# Editing a minibinder against a DUF2789 domain-containing protein

The target was a DUF2789 domain-containing protein from Pseudomonadota, possibly a single domain of it: METPTHRMSHLFAQLGLPSDDEAIARFIQTHHPLAKGTLLHEAPFWTPAQAAFLCEEILEDADWAEVIDALNAELGPLG

The starting design was an 80-residue minibinder: HGLSGGSRRRRRRRRRRRRIARLRQFIRLAKRELISLFAELIALARSGEDRERFEEVAKEIARLMKFHANLFRNLIAAMQ

Structure prediction before any mutation:
């Protein structure tokens, strides 16, 4: 029943962000939707280091790639 | 064949070296941003006029310091 979010929480904690379920929901609500044509790591609310982490780890770590894809889907355009 | 075994070992070493290099680059970027944010915080503290911006910058510094610490822990782990 409960969707596992501990991996999403691990990504937020890794990036230094508040990582409880409520904080993650607020983050998504605040930044949804990404501007048309914006990739997740290109979003303006990341620091350069966070953007670099998101960009590189999707290619290099399958566990992070899955979570990063999920975050991208949550932040994606309304359509 | 020793090529198969040696090739896998060589790929693992290259992957580890690349991970270490990436972590060092992430740490370098985070440090530069922290320096910039601290400079902004000091300027805001001296002016005293924009408490909301001061608190926002302070929160951003706290978050980026956590990220930096995590990256450093990851680097130490990768080097072991």
């Amino acid at each position: 029943m409960e969707t596992p979010t501990h991996r999403m929480s691990h990504l937020f904690a890794q990036l230094g962000l508040p990582s409880d379920d409520e904080a993650i929901a607020r983050f998504i609500q605040t930044h949804h939707p990404l501007a048309k044509g914006t990739l997740l790591h290109e979003a303006p609310f990341w620091t350069p280091a966070q953007a670099a982490f998101l960009c590189e780890e999707i290619l290099e770590d399958a566990d992070w790639a899955e979570v990063i894809d999920a975050l991208n889907a949550e932040l994606g355009p309304l359509g | 064949h020793g090529l198969s075994g040696g090739s896998r070992r060589r790929r693992r070493r290259r992957r580890r070296r690349r991970r270490i290099a990436r972590l060092r680059q992430f740490i370098r970027l985070a440090k530069r941003e922290l320096i910039s944010l601290f400079a902004e915080l000091i300027a805001l503290a001296r002016s005293g006029e924009d408490r909301e911006r001061f608190e926002e910058v302070a929160k951003e510094i706290a978050r980026l310091m956590k990220f930096h610490a995590n990256l450093f822990r990851n680097l130490i782990a990768a080097m072991q």

The site joined two stretches of the target, Ala13 to Pro18 and Thr47 to Glu60. On the binder's first helix, Arg19 and Arg22 faced an acidic patch formed by target Glu56, Glu57 and Glu60, while Phe26, Leu29 and Glu33 followed the target's helix back toward Thr47. On the binder's second helix, Phe67 reached both stretches, and Arg63, Asn70 and Asn74 lay along target Ala13 to Leu17.

Every structure and every effect on binding described here was computed, not measured. Each mutant was made from the best design so far and compared with it.

1. The first mutant changed binder phenylalanine 26 to tyrosine and asparagine 74 to tyrosine. Phe26, on the first helix, had rested against target Ala52, Phe53 and Glu56, and Asn74, on the second, had hydrogen-bonded to target Gln14. Computed binding went down sharply, and the complex could not be modelled reliably. An added hydroxyl at 26 or a bulky ring replacing the small amide at 74 may have been responsible, but the two effects could not be separated.

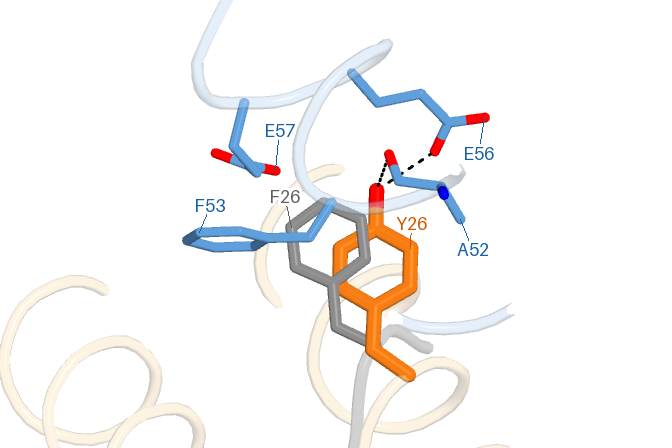
Binder phenylalanine 26 to tyrosine, with the old side chain in gray, the new one in orange, and target Ala52, Phe53, Glu56 and Glu57 in blue. Only one of the repeated predictions is pictured each time, with dashes for its possible hydrogen bonds; some don't hold up in repeat predictions, and the text doesn't count them.

2. This mutant changed binder arginine 22 to lysine and asparagine 70 to leucine. Arg22 had touched target Glu56 and formed salt bridges with Glu57 and Glu60, while Asn70 had hydrogen-bonded to the target backbone at Ala13 and Gln14. The pair was computed to be strongly unfavorable, so the starting design stayed. No dependable binding arrangement emerged. Lysine keeps the positive charge, whereas a leucine side chain cannot form hydrogen bonds, which made position 70 the likelier, though unproven, cause.

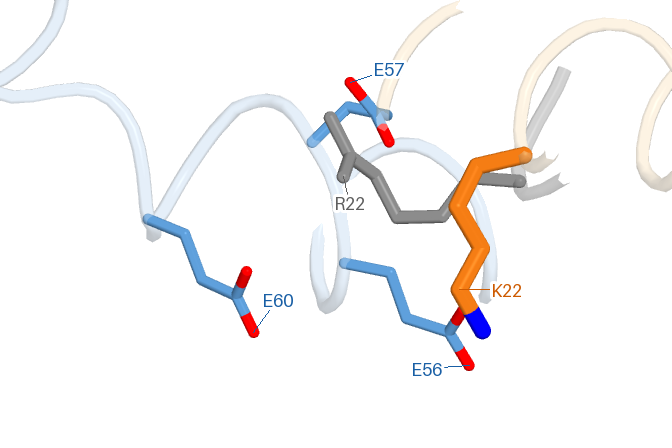
Binder arginine 22 to lysine, beside target Glu56, Glu57 and Glu60.

3. Two edits fell on the binder's first helix: glutamine 25 to arginine and glutamate 33 to aspartate. Gln25 had made no consistent contact, and Glu33 had lain against target Thr47 and Pro48. Together they were expected to enhance affinity, and both were carried forward. Arg25 formed a salt bridge with target Glu56, while Asp33 kept the earlier contacts and added a hydrogen bond to the backbone of target Ala49. Either better charge pairing or a shorter acid fitting the start of the target's helix could explain the gain.

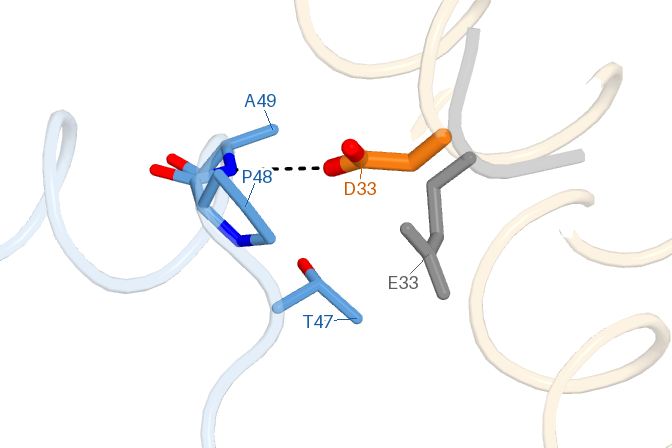
Binder glutamate 33 to aspartate, beside target Thr47, Pro48 and Ala49.

4. Next came binder arginine 15 to lysine and arginine 63 to histidine. Arg15, on the first helix, had no regular partner on the target, and Arg63, on the second, had only grazed target Leu15, Gly16 and Leu17. Computed binding went up, making this the best design so far. Lys15 remained unengaged, but His63 settled against target Leu17 and Pro18. A compact ring may have suited these nonpolar loop residues better than a long charged chain, although neither edit was tested alone.

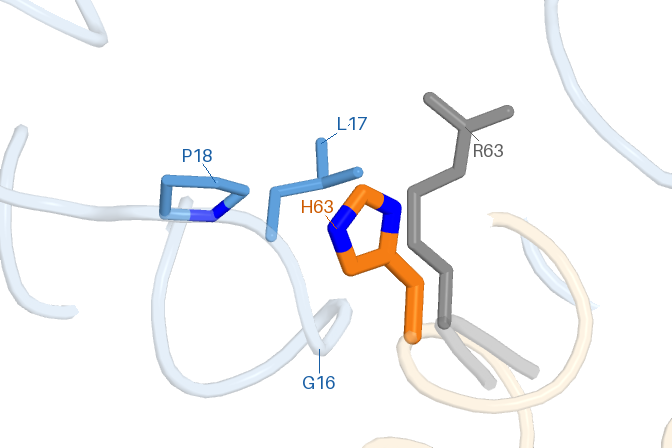
Binder arginine 63 to histidine, beside target Gly16, Leu17 and Pro18.

5. A single edit changed binder phenylalanine 67 to glutamate. The ring had sat among target Gln14, Leu15, Ala49, Gln50 and Phe53. The edit was expected to hurt badly, and the binder's placement became uncertain. Glutamate probably gave up hydrophobic packing while bringing a charge into a spot where it would have to shed water.

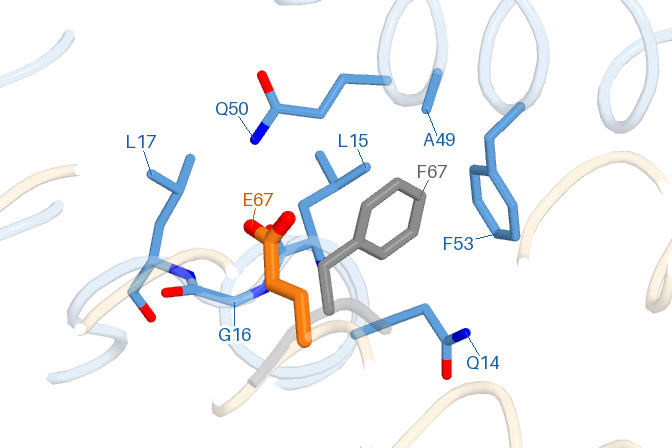
Binder phenylalanine 67 to glutamate, overlaid on the earlier design's pose near target Gln14, Leu15, Ala49, Gln50 and Phe53.

6. Another mutant changed binder phenylalanine 67 to leucine, replacing the same ring between target Leu15 and Phe53 with a branched hydrocarbon. Computed binding fell steeply. There was no trustworthy model of the new contacts, but the result suggested that hydrophobicity alone was insufficient and that the ring's size or flat shape mattered.

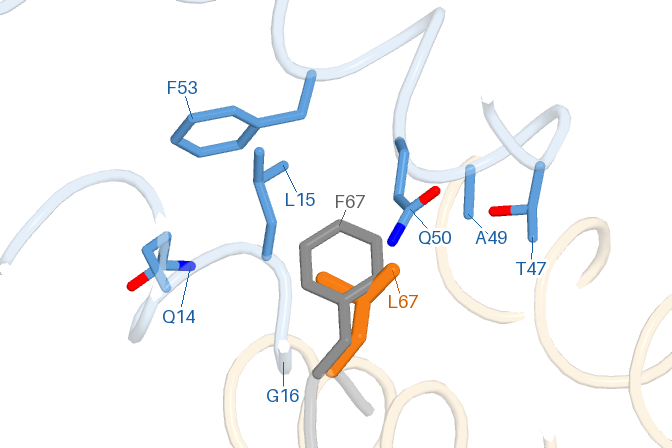
Binder phenylalanine 67 to leucine, near target Gln14, Leu15, Ala49, Gln50 and Phe53.

7. This mutant combined binder leucine 29 to phenylalanine with asparagine 70 to arginine. Leu29 had touched target Ala49, and Asn70 had hydrogen-bonded to the backbone of target Ala13 and Gln14. The combination was expected to reduce affinity greatly, and it gave no well-defined complex. Arginine may have been too long to reproduce the close backbone bonding, or the new ring at 29 may have crowded the target's helix.

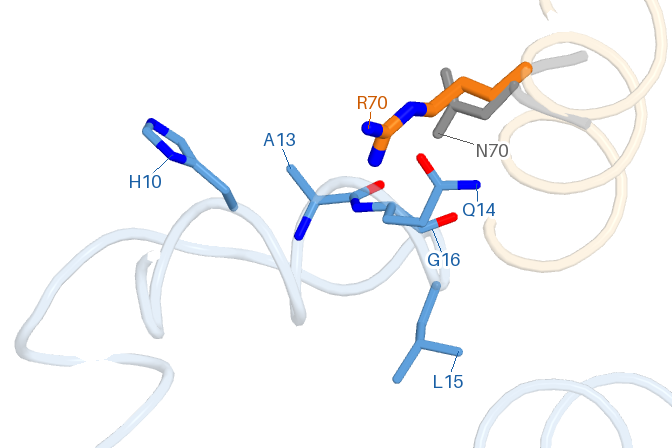
Binder asparagine 70 to arginine, overlaid on the earlier design's pose near target His10, Ala13, Gln14, Leu15 and Gly16.

8. On the binder's second helix, the next edit changed leucine 64 to isoleucine. Leu64 had just brushed target Thr47. The edit was computed to be favorable and was kept. Ile64 fitted against target Thr47 and Gln50, although binder Asp33 lost its contact with target Pro48. Moving the branch closer to the backbone probably presented the same hydrophobic bulk in a better-fitting shape.

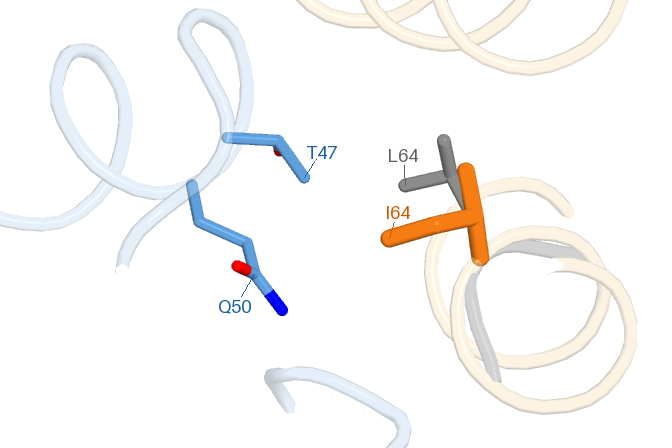
Binder leucine 64 to isoleucine, beside target Thr47 and Gln50.

9. This mutant changed binder phenylalanine 67 to glutamine, putting a neutral amide where the ring had met target Gln14, Leu15, Ala49, Gln50 and Phe53. Computed binding went down by a wide margin, with no reliable bound position. Since glutamine is uncharged, loss of the ring seemed a better common explanation than charge for the results at this position.

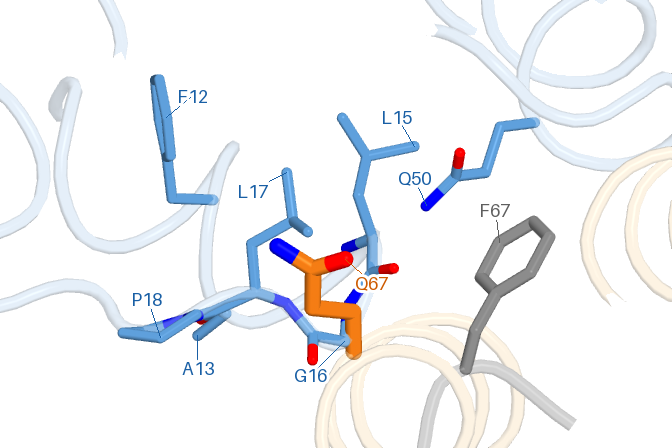
Binder phenylalanine 67 to glutamine, overlaid on the earlier design's pose near target Phe12, Leu15, Gly16, Leu17 and Gln50.

10. On the binder's first helix, an edit changed leucine 29 to methionine. Leu29 had contacted only target Ala49. The change was expected to help, and the mutant became the best design so far. Met29 kept that contact and also reached target Pro48 and Ala52. Its longer, flexible chain could plausibly lie across these small nonpolar residues more fully than leucine had.

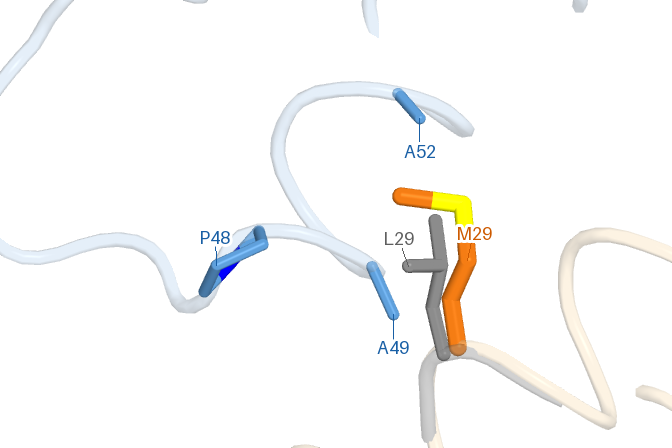
Binder leucine 29 to methionine, beside target Pro48, Ala49 and Ala52.

11. The next edits were binder phenylalanine 26 to tryptophan and lysine 59 to leucine. Phe26 had lain against target Ala52, Phe53, Glu56 and Glu57, while Lys59, on the second helix, had no lasting target contact. Computed binding was essentially unchanged, and neither edit was kept. Trp26 retained those neighbors and hydrogen-bonded to target Glu56, and Leu59 stayed unengaged. Binder Arg22 traded its contact with target Glu56 for a salt bridge to Glu60, and binder Phe67 touched target Gln14. However, packing was lost between binder Arg19 and target Glu57, and between binder Leu71 and target Phe53. The gains and losses may have cancelled.

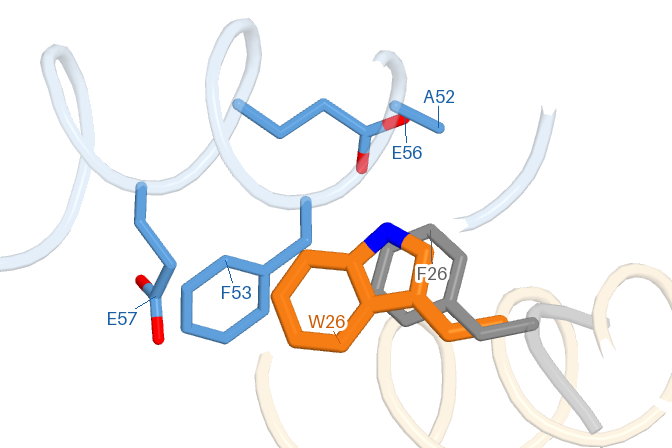
Binder phenylalanine 26 to tryptophan, beside target Ala52, Phe53, Glu56 and Glu57.

12. Binder phenylalanine 26 to tryptophan was then paired with phenylalanine 38 to histidine. Phe26 had the same neighbors as before, and Phe38, further along the first helix, had no persistent target contact. The pair was computed to be roughly neutral and was set aside. Trp26 again hydrogen-bonded to target Glu56 but no longer touched Glu57, and His38 found no partner. The shifts at binder Arg19, Arg22 and Leu71 recurred. Together, these two mutants suggested that position 26 tolerated a larger ring without profiting from it.

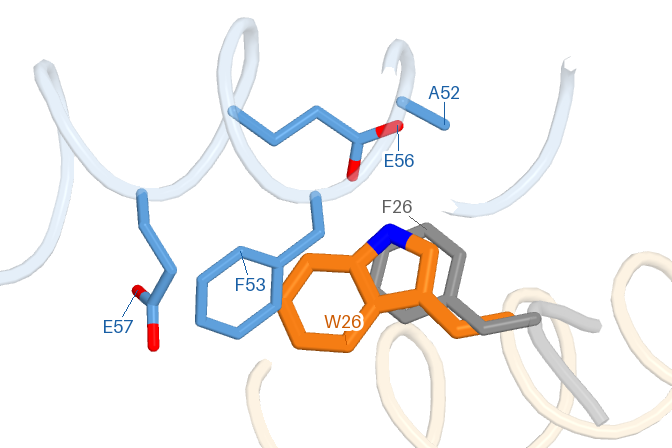
Binder phenylalanine 26 to tryptophan, shown with target Ala52, Phe53, Glu56 and Glu57.

13. Two edits fell on the binder's second helix: phenylalanine 67 to alanine and leucine 71 to alanine. Both residues had contacted target Phe53, and Phe67 had also met target Leu15, Ala49 and Gln50. A large reduction in affinity was expected, and the model did not settle on a convincing complex. Trimming both side chains to methyl groups probably removed much of the hydrophobic center of the interface, though the share due to Leu71 remained unknown.

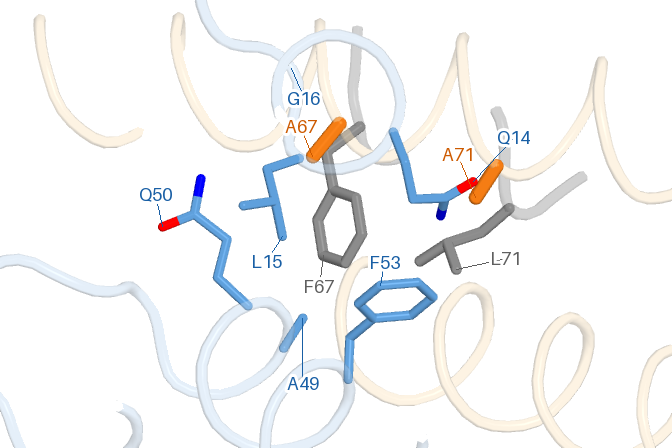
Binder phenylalanine 67 to alanine and leucine 71 to alanine, near target Leu15, Ala49, Gln50 and Phe53.

14. This mutant changed binder phenylalanine 67 to tyrosine, adding a hydroxyl to the ring that had touched target Leu15, Ala49, Gln50 and Phe53. The edit was computed to be unfavorable, though less severely than the earlier replacements here. Tyr67 kept those contacts and hydrogen-bonded to the backbone of target Ala49, and binder Arg22 gained a salt bridge with target Glu60. Binder Leu71 and Arg19, however, lost their packing against target Phe53 and Glu57, respectively. The ring apparently preserved the binding arrangement, but the new bond may not have repaid the cost of accommodating a polar group.

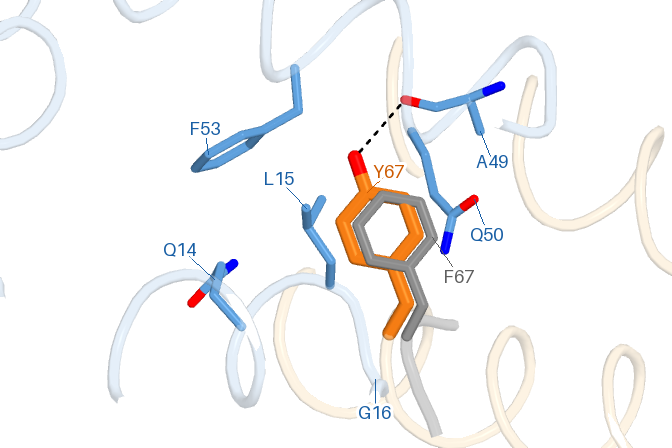
Binder phenylalanine 67 to tyrosine, near target Leu15, Ala49, Gln50 and Phe53.

15. Two edits restored the binder's starting residues: aspartate 33 to glutamate and isoleucine 64 to leucine. Asp33 had hydrogen-bonded to target Thr47 and the Ala49 backbone, and Ile64 had rested against target Thr47 and Gln50. Computed binding stayed about level, so Asp33 and Ile64 were retained. Glu33 made the same hydrogen bonds and lay against target Pro48 and Ala49, while Leu64 only skimmed target Thr47. Either acid seemed workable in this setting, and glutamate's packing may have offset the looser fit at 64.

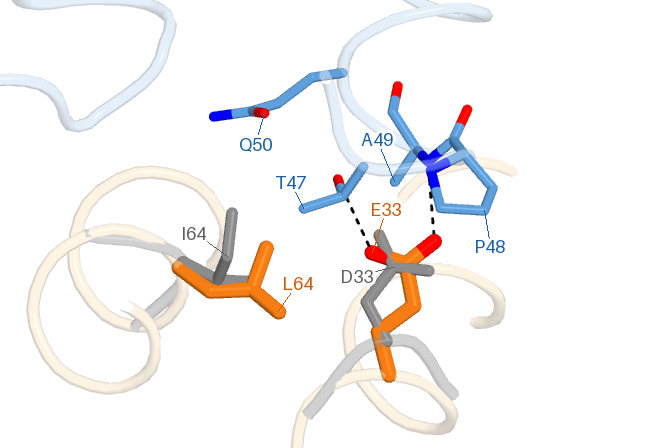
Binder aspartate 33 to glutamate and isoleucine 64 to leucine, beside target Thr47, Pro48, Ala49 and Gln50.

16. This mutant combined binder phenylalanine 67 to histidine with asparagine 70 to leucine. Phe67 had nestled among target Leu15, Ala49, Gln50 and Phe53, and Asn70 had bonded to the target backbone at Ala13 and Gln14. The pair was expected to hurt severely, and the binder could not be placed with any certainty. A smaller, more polar ring and the loss of a hydrogen-bonding amide were both plausible causes.

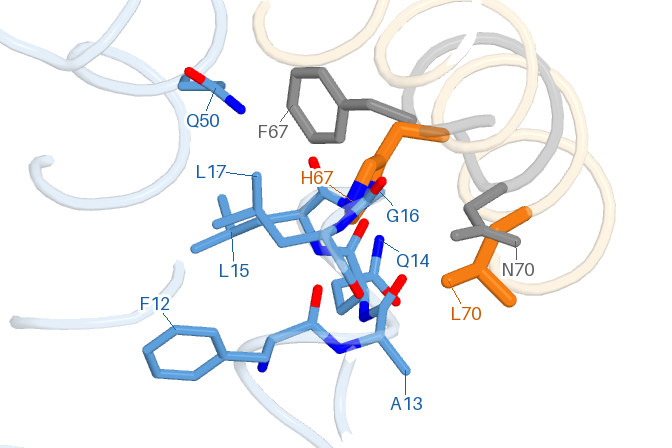
Binder phenylalanine 67 to histidine and asparagine 70 to leucine, overlaid on the earlier design's pose near target Ala13, Gln14, Leu15 and Gln50.

17. On the binder's first helix, an edit changed arginine 19 to tyrosine. Arg19 had lain against target Glu57 and formed a salt bridge with it. The edit was expected neither to help nor to hurt appreciably, and it was not kept. Tyr19 made no sustained contact, and binder Leu71 lost touch with target Phe53. Binder Arg22 left target Glu56 and gained a salt bridge with Glu60, which may have compensated for the missing charge pair.

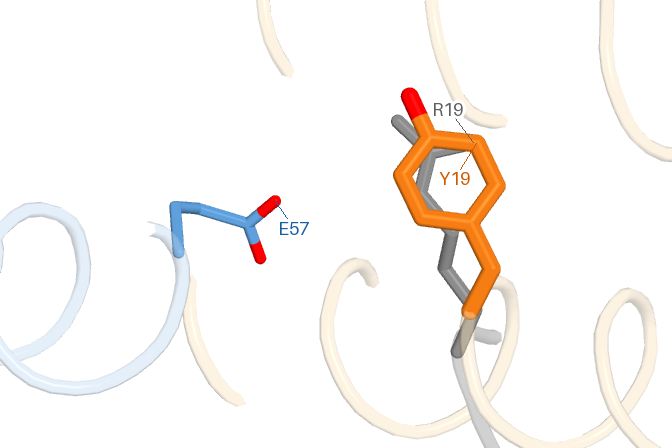
Binder arginine 19 to tyrosine, shown with target Glu57.

The best design overall was mutant 10, whose computed binding was far better than that of the starting design and whose interface was predicted with confidence. It carried arginine 15 to lysine, glutamine 25 to arginine, leucine 29 to methionine, glutamate 33 to aspartate, arginine 63 to histidine and leucine 64 to isoleucine.

Its sequence was: HGLSGGSRRRRRRRKRRRRIARLRRFIRMAKRDLISLFAELIALARSGEDRERFEEVAKEIAHIMKFHANLFRNLIAAMQ

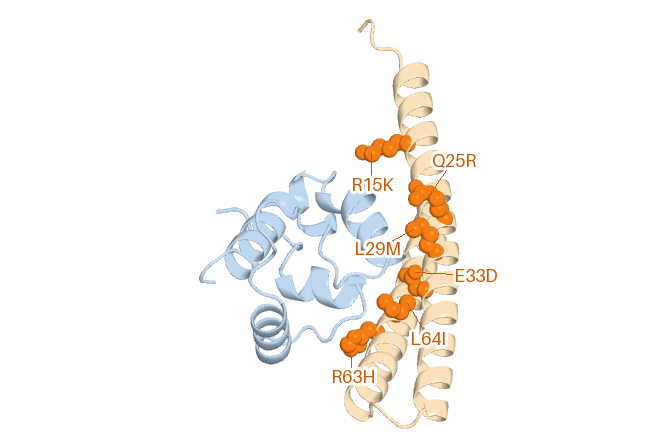
The whole final complex, with the target in pale blue, the binder in pale orange, and side chains that differ from the start as orange spheres.

Against this target, the predictions favored a hydrophobic center built on binder Phe67, reaching target Leu15, Ala49, Gln50 and Phe53. Binder Leu71 and an aromatic ring at 26, either phenylalanine or apparently tryptophan, flanked it. The gains traceable to single edits came from reshaping nearby nonpolar side chains: methionine at 29 across target Pro48, Ala49 and Ala52, and isoleucine at 64 against target Thr47 and Gln50.

Around that center, the favored design offered arginines at 19, 22 and 25 to target Glu56 and Glu57, although Arg19 appeared replaceable. It also placed an acid at 33 by target Thr47 and the Ala49 backbone, histidine at 63 and lysine at 66 along the target's Gly16 to Pro18 loop, and asparagines at 70 and 74 by target Ala13 and Gln14. Support for these outer choices was less direct, since most were edited only in pairs and Lys66 not at all.

The predictions argued most clearly against replacing binder Phe67, even with leucine or tyrosine. They also disfavored every mutant that exchanged Asn70 or Asn74 for a bulkier or nonpolar side chain, although each carried a second edit. An extra hydrogen bond from either aromatic position brought no computed gain when packing was lost elsewhere.